Mutating a minibinder against an Actinomycetes nucleotidyltransferase-like protein

The surface covered by this binder, on a nucleotidyltransferase-like protein from Actinomycetes, consisted largely of proline-rich loops and neighbouring helices. It offered nonpolar side chains to pack against, along with arginines and exposed backbone for polar partners.

Target sequence: MFHLAGIPSYLLVAELALNQVLRGQLPRPRFPRALRDAAPPIWRDKAELTLRYARSAYAARGQVAEVAGALATAGMQAAHAVLAARGEWVTNEKRLLHRAGLRELDEIIAGRRPEPETLDRMLSHAQELLLRSAD

Starting binder, 73 residues: SLTVEEYLAKLKEQNPKLYSAALTLYLILKEQGDEMSDKQKQQMIDVVMEKAEKYGTAEQYEMVRQILEMGLQ

All structures and effects on binding here were computed, and none was tested by experiment.

At the start, the binder's second helix made most of the contacts, with help from the third. Each mutant was built on the running best, which was replaced only by an improvement. Mutated residues always belong to the binder, and their contact partners to the target.

Mutant 1 changed Thr24 to Ser, Glu31 to Trp and Lys51 to Glu. Thr24 had touched target Trp89, Glu31 had hydrogen-bonded to the backbone of Arg33 and Ala34, and Lys51 had no steady partner. For this mutant, binding was expected to be far weaker than the starting design's. It could not be placed reliably on the target. Losing the glutamate's hydrogen bonds was one plausible cause, though no mutation was isolated.

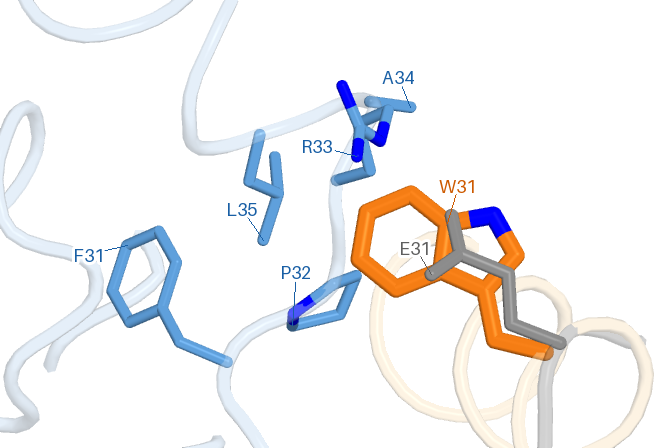
Glu31 to Trp overlaid on the earlier pose near target Phe31 to Leu35, with the old side chain gray, the new orange and target residues blue. In every panel, a dashed line is a polar contact in that particular model; the text counts only contacts that most of the models share.

Mutant 2 changed Leu23, a second-helix residue without steady target contact, to Tyr. With this mutation applied, predicted binding stayed about the same. The tyrosine found no lasting partner either, so its ring apparently added little in this setting.

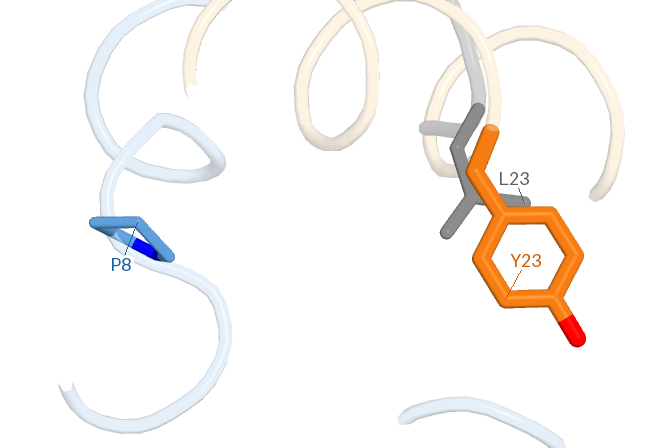
Leu23 to Tyr, with target Pro8.

Mutant 3 changed Lys10, in the first helix and off the interface, to Glu. Here modelled binding got better, and Glu10 was carried forward. The glutamate made no steady contact, so contacts did not explain the gain. The charge reversal may have suited the binder's own helix or the target's arginine-bearing surface.

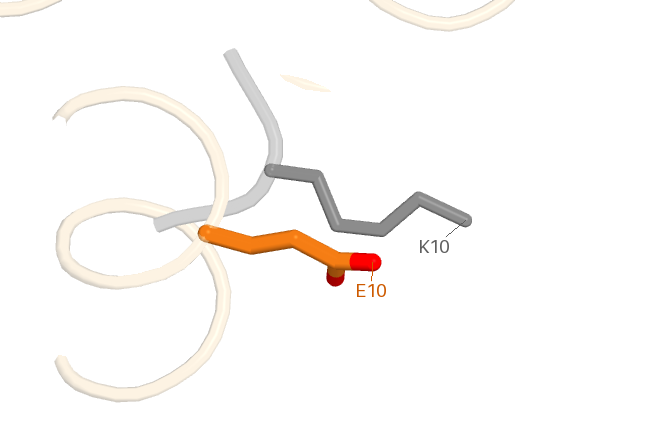
Lys10 to Glu, with no target residue close enough to draw.

Mutant 4 changed Leu25 to Ala, at a second-helix position with no regular target partner. Binding was expected to be weaker than the running best's. Ala25 also stayed off the target, yet the binder shifted. The leucine may have supported the packing that held the helices in place.

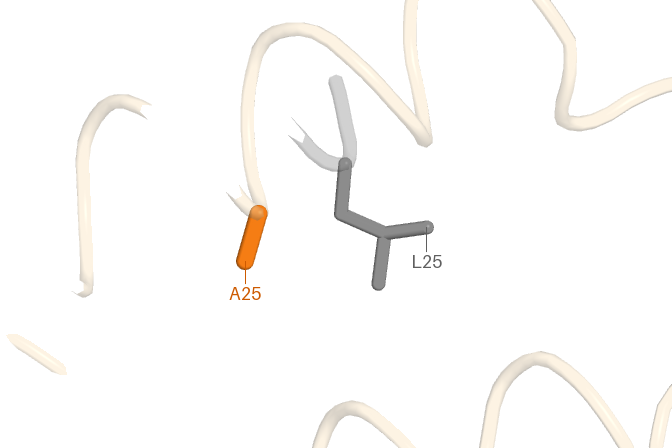
Leu25 to Ala, with no target residue within drawing range.

Mutant 5 changed Glu31 to Gln, Glu35 to Arg and Gln43 to Leu. Glu31 had bonded to the target backbone and Glu35 had formed a salt bridge with Arg30, while Gln43 had no steady contact in the running best. Together, these mutations greatly weakened predicted binding, and no dependable arrangement emerged. Removing two negative charges and adding a positive one near target arginines probably hurt.

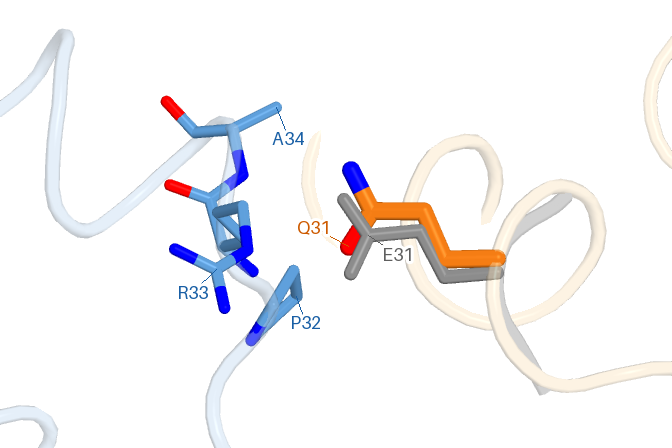
Glu31 to Gln overlaid on the earlier pose, with target Pro32, Arg33 and Ala34.

Mutant 6 changed Leu23 to Val, Gln32 to Glu and Glu35 to Tyr. Leu23 had lacked a steady partner, whereas Gln32 had hydrogen-bonded to the backbone of target Arg30 and Glu35 had paired with its charge. In this case, modelled binding got much worse, leaving the binder's position uncertain. Disturbing both links to Arg30 was a likely reason, although the three effects could not be separated.

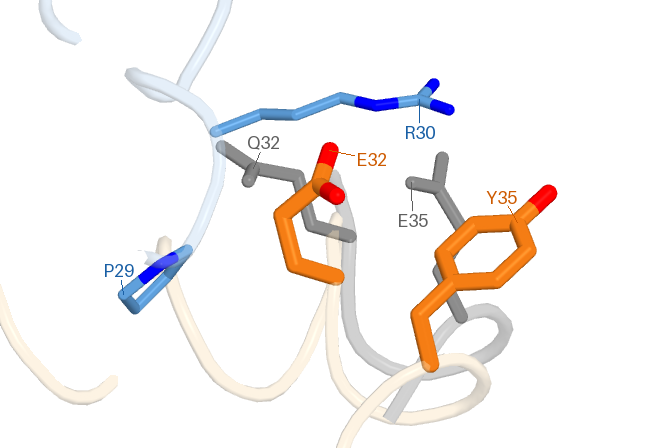
Gln32 to Glu and Glu35 to Tyr, with target Pro29 and Arg30.

Mutant 7 changed Gln43, in the third helix and still without firm contact, to Ser. Expected binding was on par with the running best's. The serine only grazed target Leu26, suggesting that little depended on this side chain.

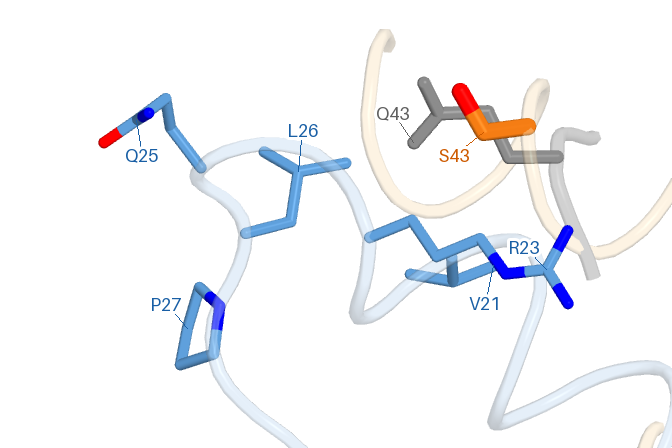
Gln43 to Ser, with target Gln25, Leu26 and Pro27.

Mutant 8 changed Met36 to Tyr in the loop between the second and third helices, where methionine had no consistent target contact. With tyrosine in place, binding was predicted to strengthen, and this became the running best. Tyr36 rested against target Pro27. Aromatic rings often stack well on proline, which probably explained the gain.

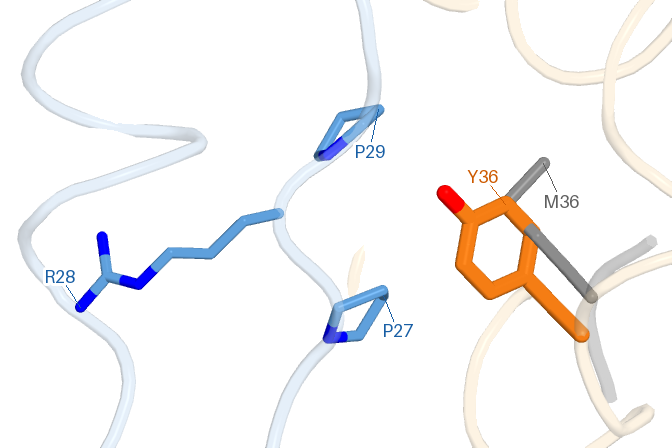
Met36 to Tyr, with target Pro27, Arg28 and Pro29.

Mutant 9 changed Gln32 to Ile. The glutamine had lain against target Arg30 and hydrogen-bonded to its backbone. Computed binding got far worse, with no convincing placement on the target. Isoleucine's side chain cannot form hydrogen bonds, and because this mutation came alone, it pointed to Gln32 as an important polar anchor.

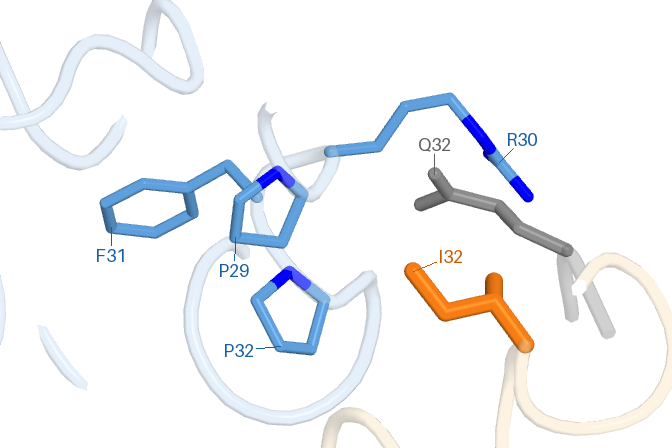
Gln32 to Ile, with target Pro29, Arg30, Phe31 and Pro32.

Mutant 10 changed Lys17, a second-helix residue that had brushed target Leu12, to Thr. Its binding was expected to roughly match the running best's, so Lys17 stayed. The threonine packed against Pro8, but this new contact apparently brought no net benefit.

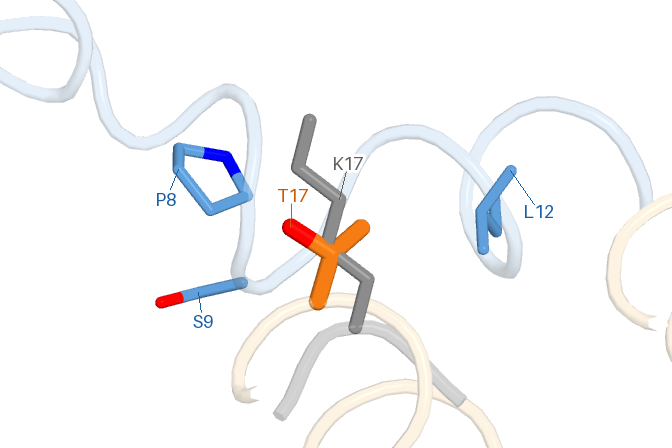
Lys17 to Thr, with target Pro8, Ser9 and Leu12.

Mutant 11 changed Tyr19 to Arg, Ile28 to Val and Glu31 to Arg. Tyr19 had touched target His3, Ile28 had nestled among Pro29, Pro32 and Trp89, and Glu31 had held the backbone of Arg33 and Ala34. When these were applied, predicted binding weakened sharply, and the binder had no well-defined position. Valine may have underfilled the nonpolar patch, and arginine probably could not replace the glutamate's bonds, but individual blame remained uncertain.

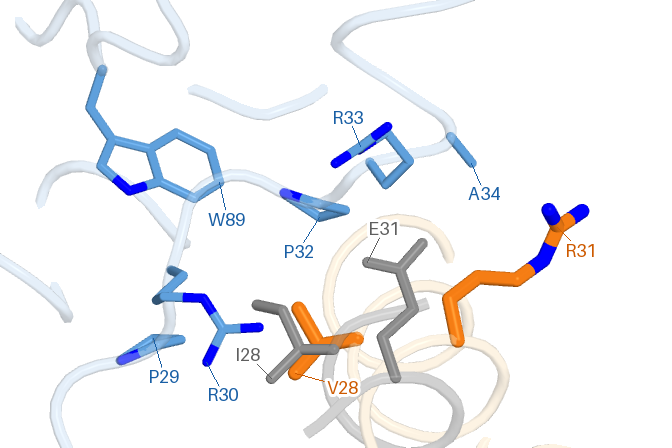
Ile28 to Val and Glu31 to Arg, with target Pro29, Pro32, Arg33, Ala34 and Trp89.

Mutant 12 changed Tyr19 to Ala, Leu23 to Tyr and Tyr36 back to Met. The old residues had touched target His3, Phe2 and Pro27, respectively. Modelled binding got better, and all three mutations were carried forward. Ala19 met Leu4, Tyr23 lay against Leu4, Ala5 and Leu35, and Met36 only skimmed Pro27. Elsewhere, binder Leu8 reached target Leu4, binder Ser20 bonded to the Pro8 backbone, and binder Lys51 met Leu11. Since Tyr23 alone had made little difference in mutant 2, shrinking residue 19 may have given it room, though that pairing was never isolated.

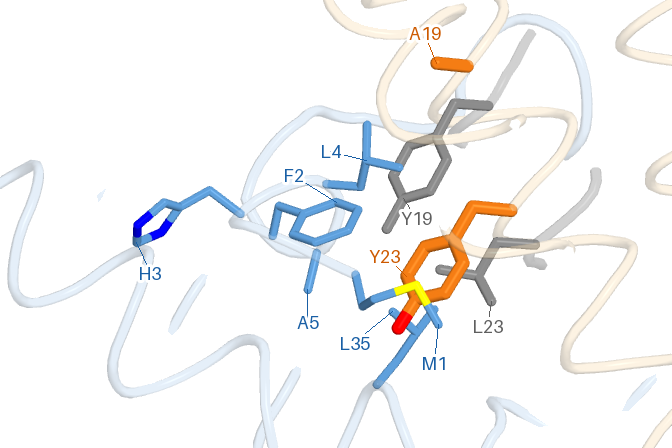
Leu23 to Tyr and Tyr19 to Ala, with target Met1 through Ala5 and Leu35.

Mutant 13 changed Ala21 to Ser in the second helix, where alanine had lightly touched target Ser9, Leu11 and Leu12. Binding was expected to fall below the running best's. Ser21 just reached Leu12, while binder Val47, Val48 and Lys51 lost their packing against Glu15, Leu12 and Leu11, respectively. A hydroxyl beside these leucines may have unsettled the third helix's fit.

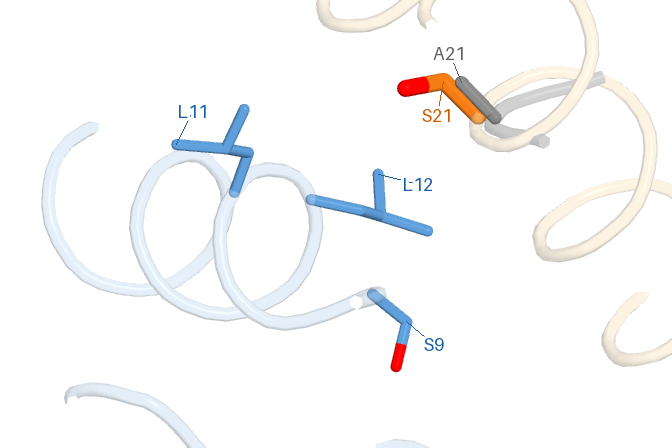
Ala21 to Ser, with target Ser9, Leu11 and Leu12.

Mutant 14 changed Ala19, which had sat against target Leu4, to Asn. With this mutation, predicted binding weakened greatly. Asn19 had no steady partner, and the binder moved. Its Lys12 lost Leu4 and its Ser20 lost Ile7, although Ser20 gained Tyr10 and binder Gln40 gained Leu26. A larger, polar amide probably fitted poorly beside Leu4.

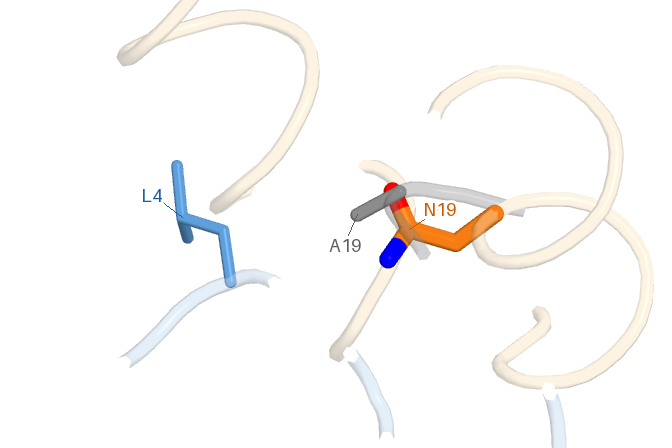
Ala19 to Asn, with target Leu4.

Mutant 15 changed Thr24 to Met, Glu31 to Ile and Gln32 to Glu. Thr24 had fitted against target Ser9, Leu12 and Trp89, and the other two had bonded to the target backbone. Computed binding got much worse, and no trustworthy complex resulted. Methionine may have crowded its site, isoleucine lacked polar atoms in its side chain, and glutamate lacked glutamine's hydrogen-bond donor. Any of these could have contributed.

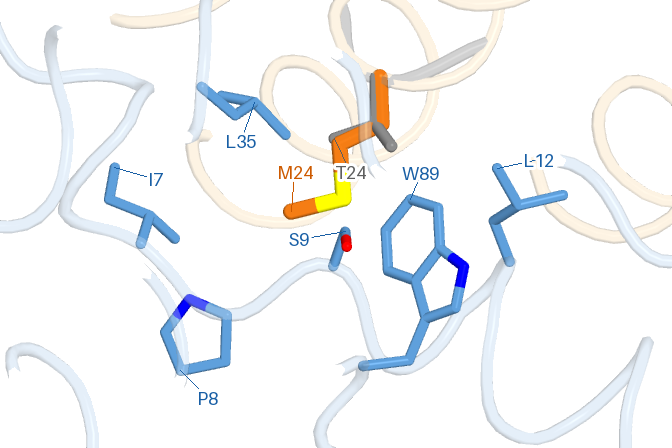
Thr24 to Met overlaid on the earlier pose, with target Ile7, Pro8, Ser9, Leu12, Leu35 and Trp89.

Mutant 16 changed Tyr23, whose ring had covered target Leu4, Ala5 and Leu35, to Arg. Binding was expected to be far weaker than the running best's. Arg23 held no steady contact, and the binder shifted. Its Leu8, Lys12 and Ala19 all lost Leu4, while its Gln40 and Val47 picked up Leu26 and Leu16. A flexible, charged side chain seemed a poor substitute for a ring on this nonpolar patch.

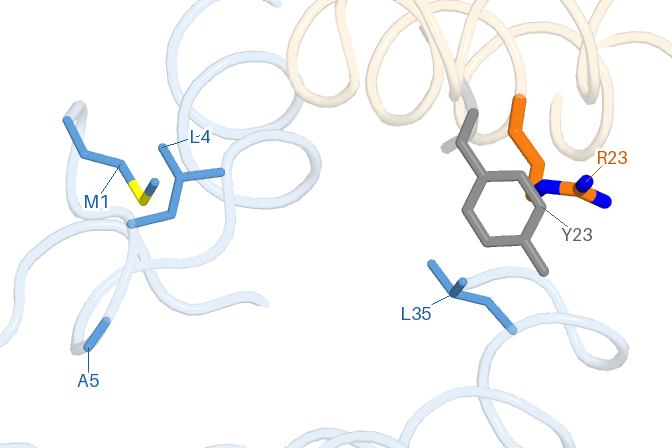
Tyr23 to Arg, with target Met1, Leu4, Ala5 and Leu35.

The best design overall was mutant 12, which differed from the start by Lys10 to Glu, Tyr19 to Ala and Leu23 to Tyr. It was predicted to bind far better than the starting design, and its interface was modelled with confidence.

Final sequence: SLTVEEYLAELKEQNPKLASAAYTLYLILKEQGDEMSDKQKQQMIDVVMEKAEKYGTAEQYEMVRQILEMGLQ

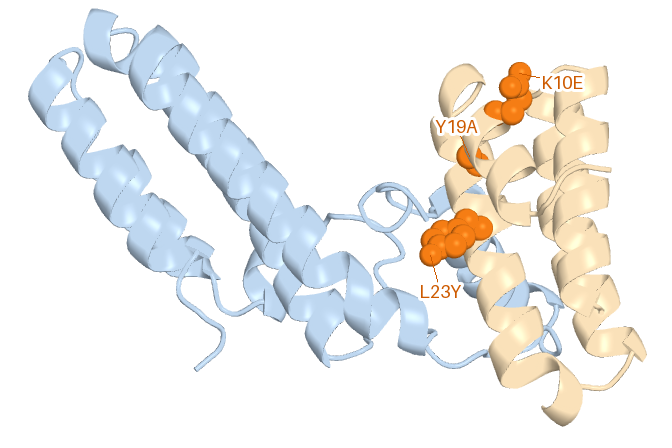
The final complex, with the target pale blue, the binder pale orange and side chains that differ from the start as orange spheres.

For this target, the predictions favored a second helix with a polar end and a largely nonpolar middle. Binder Glu31 and Gln32 hydrogen-bonded to the target backbone, and Glu35 paired with target Arg30, though only Gln32 was tested alone. Binder Thr24, Leu27 and Ile28 covered the patch around target Pro32, Leu35 and Trp89. A small Ala19 together with an aromatic Tyr23 suited target Leu4, while binder Ser20 bonded to the neighbouring backbone. On the third helix, Met44 and Val48 added nonpolar packing, and Lys51 formed a salt bridge with target Glu15.

Away from the interface, the predictions favored glutamate at binder position 10 and leucine at 25. They argued against serine at 21, asparagine at 19, arginine at 23, isoleucine at 32, and combinations that disturbed the polar anchors at 31, 32 and 35.